Engineer: The target is the ribosomal processing cysteine protease Prp from Enterococcus.

Target sequence: MIKATFKKNDDYFSSITMNGHAQFSEKGTDIVCAGVSALFITIINELSGEVGVTNSENGQTISFEPTRKNAILLTTLLHGLESIEMQYPENVCVEVIE

Starting antibody Fv: VH: EVQLVESGGGLVQPGGSLRLSCAASGFTSSSYIAHWVRQAPGKGLEWVASIVTNSGRTYYADSVKGRFTISADTSKNTAYLQMNSLRAEDTAVYYCARPNPDPPQGAALAYWGQGTLVTVSS VL: DIQMTQSPSSLSASVGDRVTITCRASQSIIDLLAWYQQKPGKAPKLLIYSADNLQSGVPSRFSGSRSGTDFTLTISSLQPEDFATYYCQQGLRFPLTFGQGTKVEIK

A model of the two together, with the target as the first chain:
């Protein structure tokens, strides 16, 4: 299962953690994993300002400045991942924490 | 053998509360999205709320935000809709609905209950 | 929010007629559109998922098609049991939205 966790501070996202991305090379999830990866990489590469990357045992965390551009990018990422989750609820899980 | 059965509808005064239940049987996966859809008398279909069972994330129509709470108990195969601060415009037949998980059909709602009537009237 | 505009609101037809119902999305929904049939006093029944896929157990006289944001439900030869109200629904994102419905009546 791919798990995407958005950290929200009141009015903006401050980070996203992607977990399980390297763990989904299984048959039947290749297209979902590819779609999530393409969306994630595209969005992350467009982030403005200082961008932090932290790797842990269970995922990669991207932290970023709360700019208007970054807010639009993260909202776009959230909506894209939610649409994939709606189609593949066994394979993608989207969380928002504060 | 697959079934969804709603219960808990009835007559309630404005400002009152009701709790609807949707008991599911014949489903094999605990990873799904459960939906509530309502239909006012003589009107079309309106999506009300959804819950993603894996994360517990919930989504609500603007017309019910802050008043309704969707929840699920996957160990009992049951979804719930807690309805508070009910208004006359909430009068409807309430359906629970779910997608077919195998084969996946996206958010197309393959399974529907028969509905439970909620009447909000003085 | 994605608006689903369905037309016509109602139509009259005879048994054996070809019936076409149109649904337009206010923005791209890819092919994530479902069609439902509802008879009075009954729950909706899924007919078509993903724009053009026939649900199991649905007669082959029902078909769906897509052109951009325009979606069409076709009944090739209307049968007596097809007199009902039909709804489209987008499944791309929340809030899920339905068309306002098309009532198919006996002429």
């Amino acid at each position: 299962m791919i798990k995407a966790t958005f950290k929200k501070n009141d009015d903006y996202f401050s980070s996203i953690t992607m977990n399980g991305h390297a763990q989904f090379s299984e048959k039947g999830t290749d297209i979902v994993c590819a779609g999530v990866s393409a969306l994630f990489i595209t969005i992350i590469n467009e982030l403005s300002g200082e961008v932090g990357v932290t790797n842990s045992e269970n995922g990669q965390t991207i932290s970023f400045e709360p700019t208007r551009k970054n807010a639009i990018l993260l909202t776009t990422l959230l909506h894209g991942l939610e649409s994939i989750e709606m189609q593949y609820p066994e394979n993608v899980c989207v969380e928002v924490i504060e | 053998e697959v079934q969804l059965v709603e219960s808990g509808g009835g007559l309630v005064q404005p400002g009152g509360s009701l709790r609807l239940s949707c008991a599911a049987s014949g489903f094999t996966s605990s990873s799904y999205i459960a939906h509530w859809v309502r239909q006012a008398p003589g009107k079309g279909l309106e999506w009300v709320a959804s819950i993603v069972t894996n994360s517990g994330r919930t989504y609500y129509a603007d017309s019910v935000k802050g008043r309704f709470t969707i929840s699920a108990d996957t160990s009992k195969n049951t979804a719930y809709l807690q309805m508070n601060s009910l208004r006359a415009e909430d009068t409807a037949v309430y359906y629970c609905a779910r997608p077919n998980p195998d084969p996946p059909q996206g958010a197309a709602l393959a399974y529907w209950g028969q509905g439970t009537l909620v009447t909000v009237s003085s | 929010d994605i608006q689903m505009t369905q037309s016509p609101s109602s139509l009259s037809a005879s048994v054996g007629d070809r019936v076409t119902i149109t649904c337009r999305a206010s923005q791209s929904i890819i092919d994530l559109l479902a069609w439902y049939q509802q008879k009075p006093g009954k729950a909706p029944k899924l007919l078509i998922y993903s724009a053009d896929n026939l649900q199991s157990g649905v007669p082959s006289r029902f078909s769906g098609s897509r052109s951009g944001t325009d979606f069409t439900l076709t009944i090739s030869s209307l049968q007596p049991e097809d007199f009902a109200t039909y709804y489209c629904q987008q499944g791309l994102r929340f809030p899920l939205t339905f068309g306002q419905g098309t009532k198919v009546e006996i002429k």

Analyst: Every structure and binding effect here is computed, not measured.

Engineer: With each chain numbered sequentially and the starting design as the reference, what does heavy Tyr32Arg/Ile33Ser do?

Analyst: It is predicted to weaken binding greatly. Heavy Ile33 originally rests against target Met86 and Pro89, while heavy Tyr32 grazes that proline. The variant has no reliable pose. Losing a hydrophobic contact to a small polar serine is a plausible cause, but the arginine may contribute.

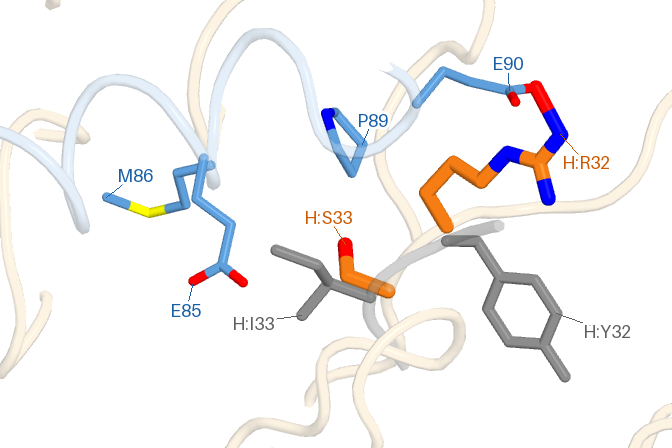
Heavy Tyr32Arg/Ile33Ser near target Met86 and Pro89, with old side chains gray, new ones orange and target residues blue. Throughout, dashed lines are the polar contacts of just the one model drawn; the text goes by what most predictions agree on, which may be fewer bonds.

Engineer: What about light Gly91Ser?

Analyst: The modelled interface improves, making this the reference. Both residues only brush target Met86, and heavy Arg57 loses its packing against target Glu95, so the contacts do not explain the gain.

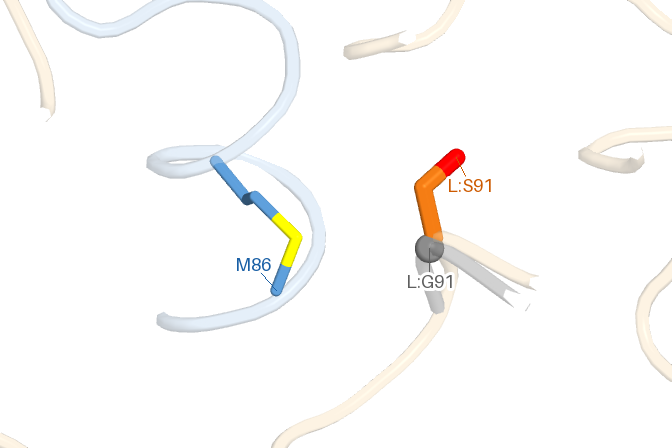
Light Gly91Ser beside target Met86.

Engineer: And heavy Asn54Ser/Pro104Ser with light Asp31Asn/Leu32Asn?

Analyst: The modelled interface deteriorates sharply, leaving no dependable pose. In the reference, heavy Asn54 hydrogen-bonds to the target's Pro89 backbone, heavy Pro104 meets target Tyr88, and light Leu32 lies against target Gln87; light Asp31 has no stable contact. Disturbing several supports together may be too much.

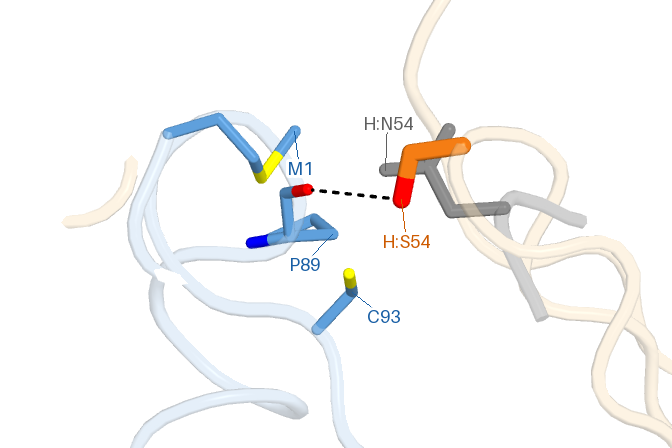
Heavy Asn54Ser near target Met1, Pro89 and Cys93.

Engineer: How does heavy Asn54Arg with light Phe94Trp fare?

Analyst: The pair is predicted to strengthen binding and joins the reference. Heavy Arg54 trades the backbone bond for packing against target Met1 and Cys93, while heavy Ser31 picks up a bond to the target's Pro89 backbone. Light Trp94 keeps contact with target Met86 and adds Glu82. Both larger side chains seem to cover more surface, though neither can be credited alone.

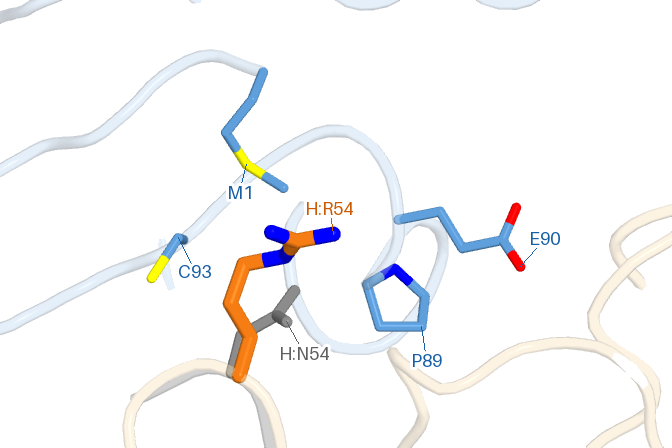
Heavy Asn54Arg among target Met1, Pro89, Glu90 and Cys93.

Engineer: What happens with heavy Tyr32Leu/Ile33Arg?

Analyst: Predicted binding weakens. Heavy Arg33 still meets target Met86 and bonds to its backbone, but gives up Pro89, and heavy Leu32 has no lasting contact. Heavy Ser29 and Ser31 lose their hold on the target's Pro89–Glu90 loop. New interactions, including a salt bridge from heavy Arg54 to target Glu90, apparently do not compensate.

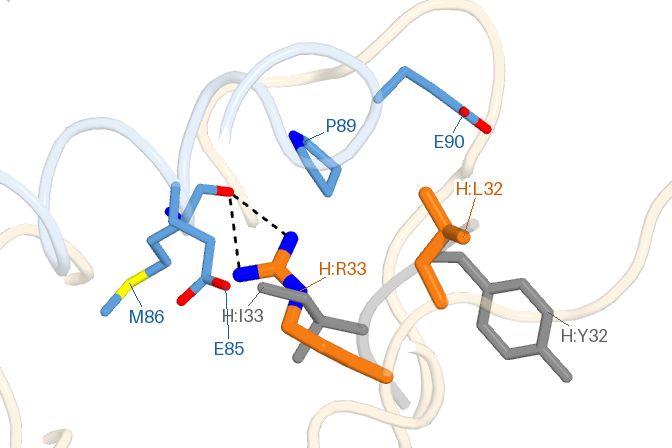
Heavy Tyr32Leu/Ile33Arg near target Met86, Pro89 and Glu90.

Engineer: And light Ser91Trp/Arg93Asn?

Analyst: The modelled interface deteriorates. Light Trp91 reaches target Gln87, but light Arg93's hydrogen bond and packing with target His79 give way to glancing contacts. Asparagine may be too short to replace it, although either edit could be responsible.

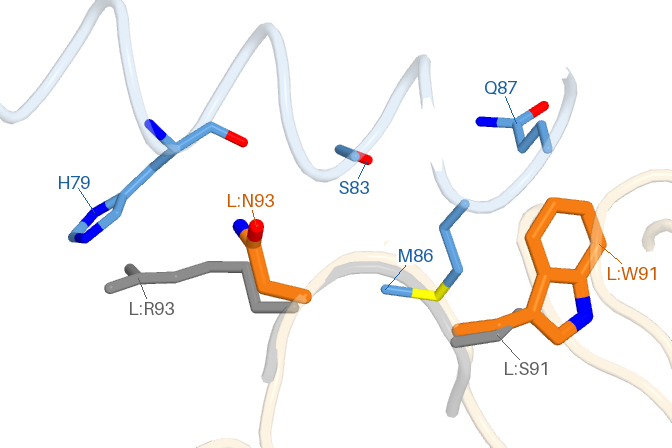
Light Ser91Trp/Arg93Asn near target His79, Ser83, Met86 and Gln87.

Engineer: What does light Ser91Trp do alone?

Analyst: It too is predicted to weaken binding. The tryptophan gains target Gln87 as light Leu32 loses it, and heavy Ser31's bond to target Pro89 disappears. A bulky ring here probably displaces its neighbours.

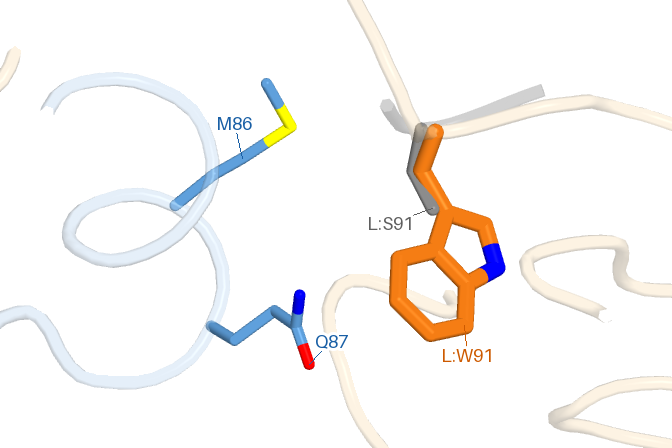
Light Ser91Trp beside target Met86 and Gln87.

Engineer: How about heavy Ser31Ala with light Leu32Asn?

Analyst: Predicted binding is about the same, so the reference stays. Heavy Ala31 retains packing against target Glu90 but lacks the hydroxyl that bonds to Pro89. Light Asn32 only skims target Gln87, and light Leu96 loses target Met86. A new bond from heavy Arg54 to the target's Glu90 backbone may offset these losses.

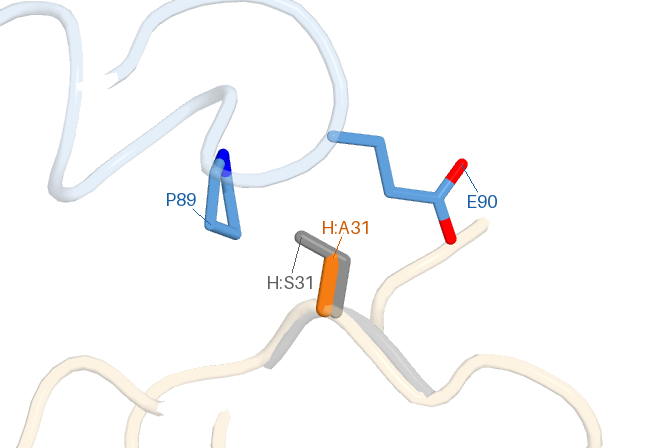
Heavy Ser31Ala beside target Pro89 and Glu90.

Engineer: What comes of heavy Arg54Gly/Tyr59Trp/Pro101Ala with light Arg93His?

Analyst: Together they are predicted to weaken binding. Heavy Gly54 surrenders the packing against target Met1 and Cys93, and heavy Trp59 touches target Glu82 without tyrosine's hydrogen bond. Light His93 bonds to target Ser83 instead of His79, while heavy position 101 remains marginal. The lost reach of both arginines may outweigh contacts gained elsewhere.

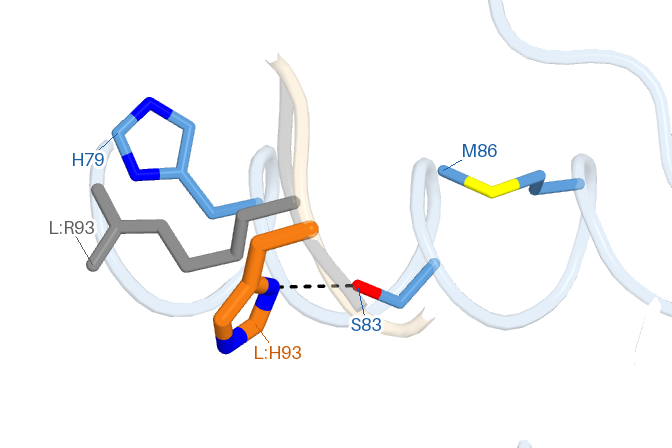
Light Arg93His near target His79, Ser83 and Met86.

Engineer: And heavy Ser29Leu?

Analyst: Here the modelled interface deteriorates. Leucine cannot reproduce serine's hydrogen bond to target Glu90 and finds no steady partner. Heavy Ser31 also loses target Pro89 and Glu90, and heavy Arg54 loses target Cys93, suggesting that the small hydroxyl helps seat this whole edge.

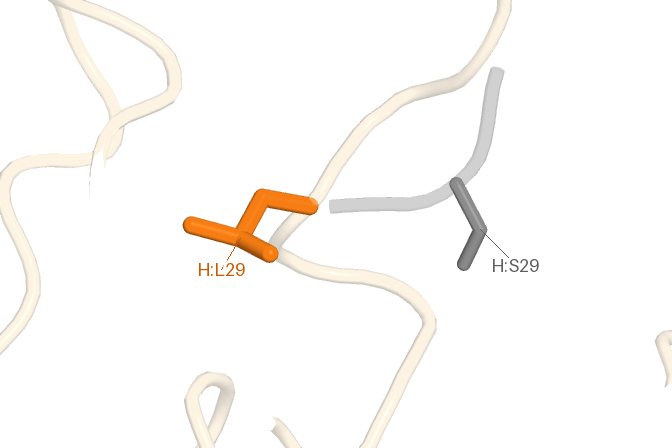
Heavy Ser29Leu, with the old binder superimposed on the new pose and no target residue close enough to draw.

Engineer: What about heavy Ser31Ala by itself?

Analyst: The prediction is essentially unchanged, and the reference keeps serine. Alanine preserves the packing against target Glu90, so the lost bond to the target's Pro89 backbone looks dispensable.

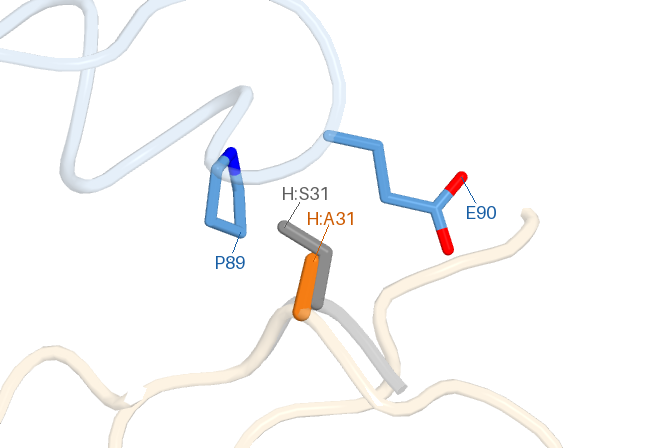
Heavy Ser31Ala next to target Pro89 and Glu90.

Engineer: How do heavy Arg54Gln/Pro99Glu and light Ser91Gly/Trp94Tyr fare?

Analyst: Binding is predicted to weaken. Heavy Gln54 keeps target Met1 and Cys93, but light Tyr94 loses target Glu82, and light Gly91 undoes an earlier gain. Heavy Glu99 just grazes target Met86 and may bring an unwelcome negative charge toward an acidic surface. The separate effects are unresolved.

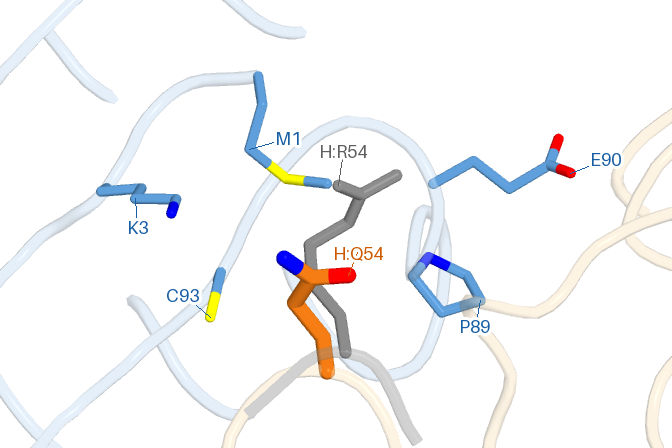
Heavy Arg54Gln near target Met1, Pro89 and Cys93.

Engineer: And heavy Tyr59His?

Analyst: The modelled interface holds roughly level, and the reference stands. Histidine makes only faint contact with target Glu82, losing tyrosine's hydrogen bond and packing. Perhaps heavy Arg57's salt bridge to that glutamate is enough.

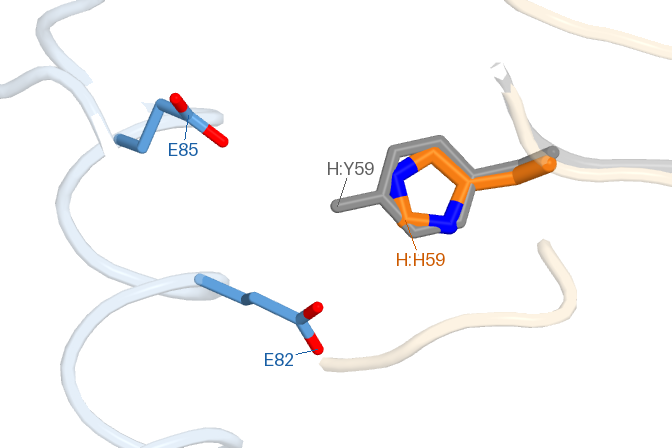
Heavy Tyr59His near target Glu82 and Glu85.

Engineer: What follows from heavy Gly106Ser/Ala107Leu with light Ser91Thr/Arg93Pro?

Analyst: Predicted binding weakens severely, and no trustworthy pose emerges. In the reference, heavy Ala107 sits against target Met86, with heavy Gly106 and light Ser91 brushing the same helix. Enlarging all three may crowd it. Proline also removes the light Arg93 side chain that holds target His79 and could distort the loop.

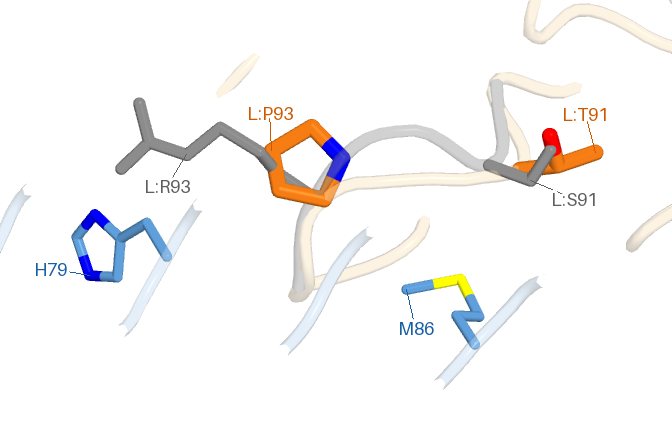
Light Ser91Thr/Arg93Pro near target His79 and Met86, with the variant superimposed on the earlier design's pose.

Engineer: What about heavy Pro99Lys with light Asp52Ser?

Analyst: There is little predicted change, so neither is kept. Heavy Lys99 reaches target Pro89, where the original proline has no steady contact, and light position 52 stays unengaged. The binder's backbone gains bonds to target Gln87 and heavy Ser31 loses its bond to target Pro89, with no evident net benefit.

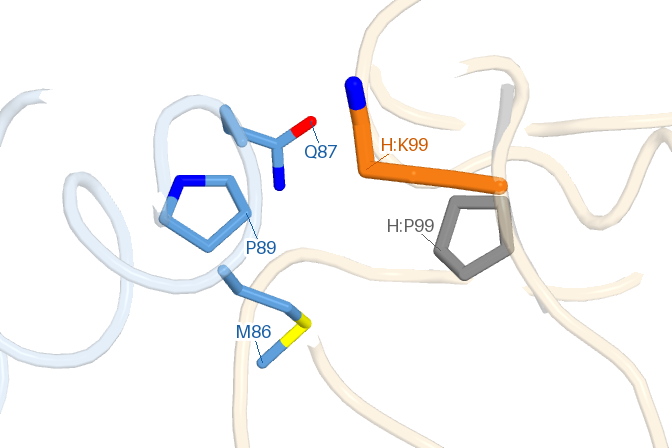
Heavy Pro99Lys near target Met86, Gln87 and Pro89.

Engineer: And heavy Pro99Lys with light Ile30Ser/Leu32Asn/Leu92Phe?

Analyst: The modelled interface improves, and this becomes the reference. Heavy Lys99 lies along target Gln87 and Pro89 and bonds to the Gln87 backbone. Light Asn32 replaces leucine's packing with a hydrogen bond to that same glutamine. Light Phe92 keeps its backbone bond to target Ser83 and adds packing, while light Ser30 remains unengaged. The lysine and asparagine each appear in earlier neutral trials, so the gain may come from the phenylalanine or from the combination.

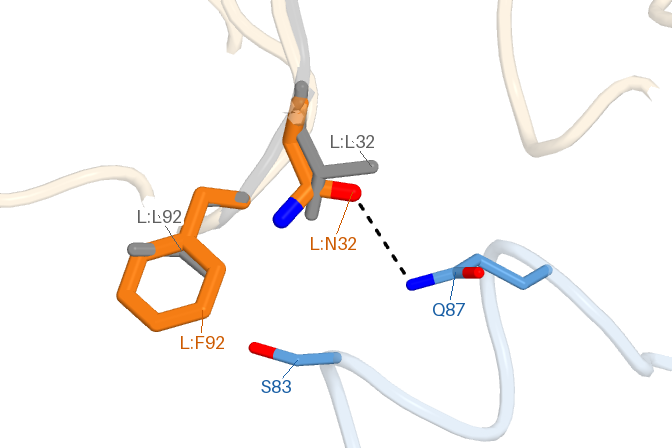
Light Leu32Asn/Leu92Phe beside target Ser83 and Gln87.

Engineer: Which design is best overall?

Analyst: This one, which is predicted to bind far more strongly than the start. It carries heavy Asn54Arg/Pro99Lys and light Ile30Ser/Leu32Asn/Gly91Ser/Leu92Phe/Phe94Trp.

Final sequence: VH: EVQLVESGGGLVQPGGSLRLSCAASGFTSSSYIAHWVRQAPGKGLEWVASIVTRSGRTYYADSVKGRFTISADTSKNTAYLQMNSLRAEDTAVYYCARKNPDPPQGAALAYWGQGTLVTVSS VL: DIQMTQSPSSLSASVGDRVTITCRASQSISDNLAWYQQKPGKAPKLLIYSADNLQSGVPSRFSGSRSGTDFTLTISSLQPEDFATYYCQQSFRWPLTFGQGTKVEIK

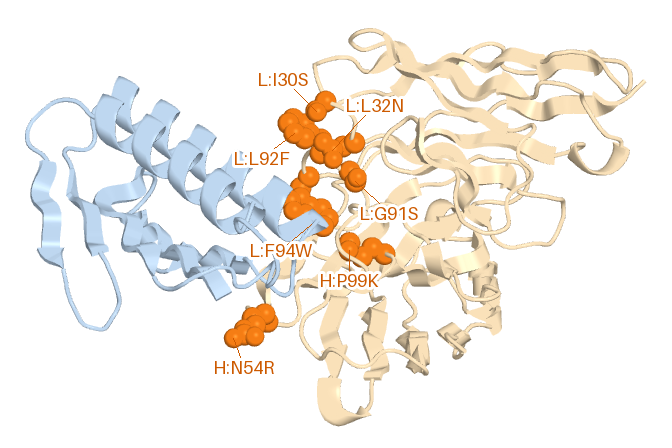
The final complex, with the target pale blue, the binder pale orange and side chains that differ from the start as orange spheres.

Engineer: What does this target want from a binder?

Analyst: The predictions favor hydrophobic cover for target Met86, supplied by heavy Ile33, compact heavy Ala107 and aromatic light Trp94. Around it they favor polar partners: heavy Ser29 for target Glu90, heavy Arg57 for target Glu82, and light Arg93 for target His79. Light position 91 does best with serine. Grouped edits also support a long side chain at heavy 54 for target Met1 and Cys93, heavy Lys99 and light Asn32 bonding to target Gln87, and light Phe92 against target Ser83.

The hydrogen bonds of heavy Ser31 and Tyr59 appear optional. The predictions disfavor leucine at heavy 29 and tryptophan at light 91. Less certainly, because those edits never come alone, they also argue against making heavy 33 polar, enlarging heavy 107 or replacing light Arg93.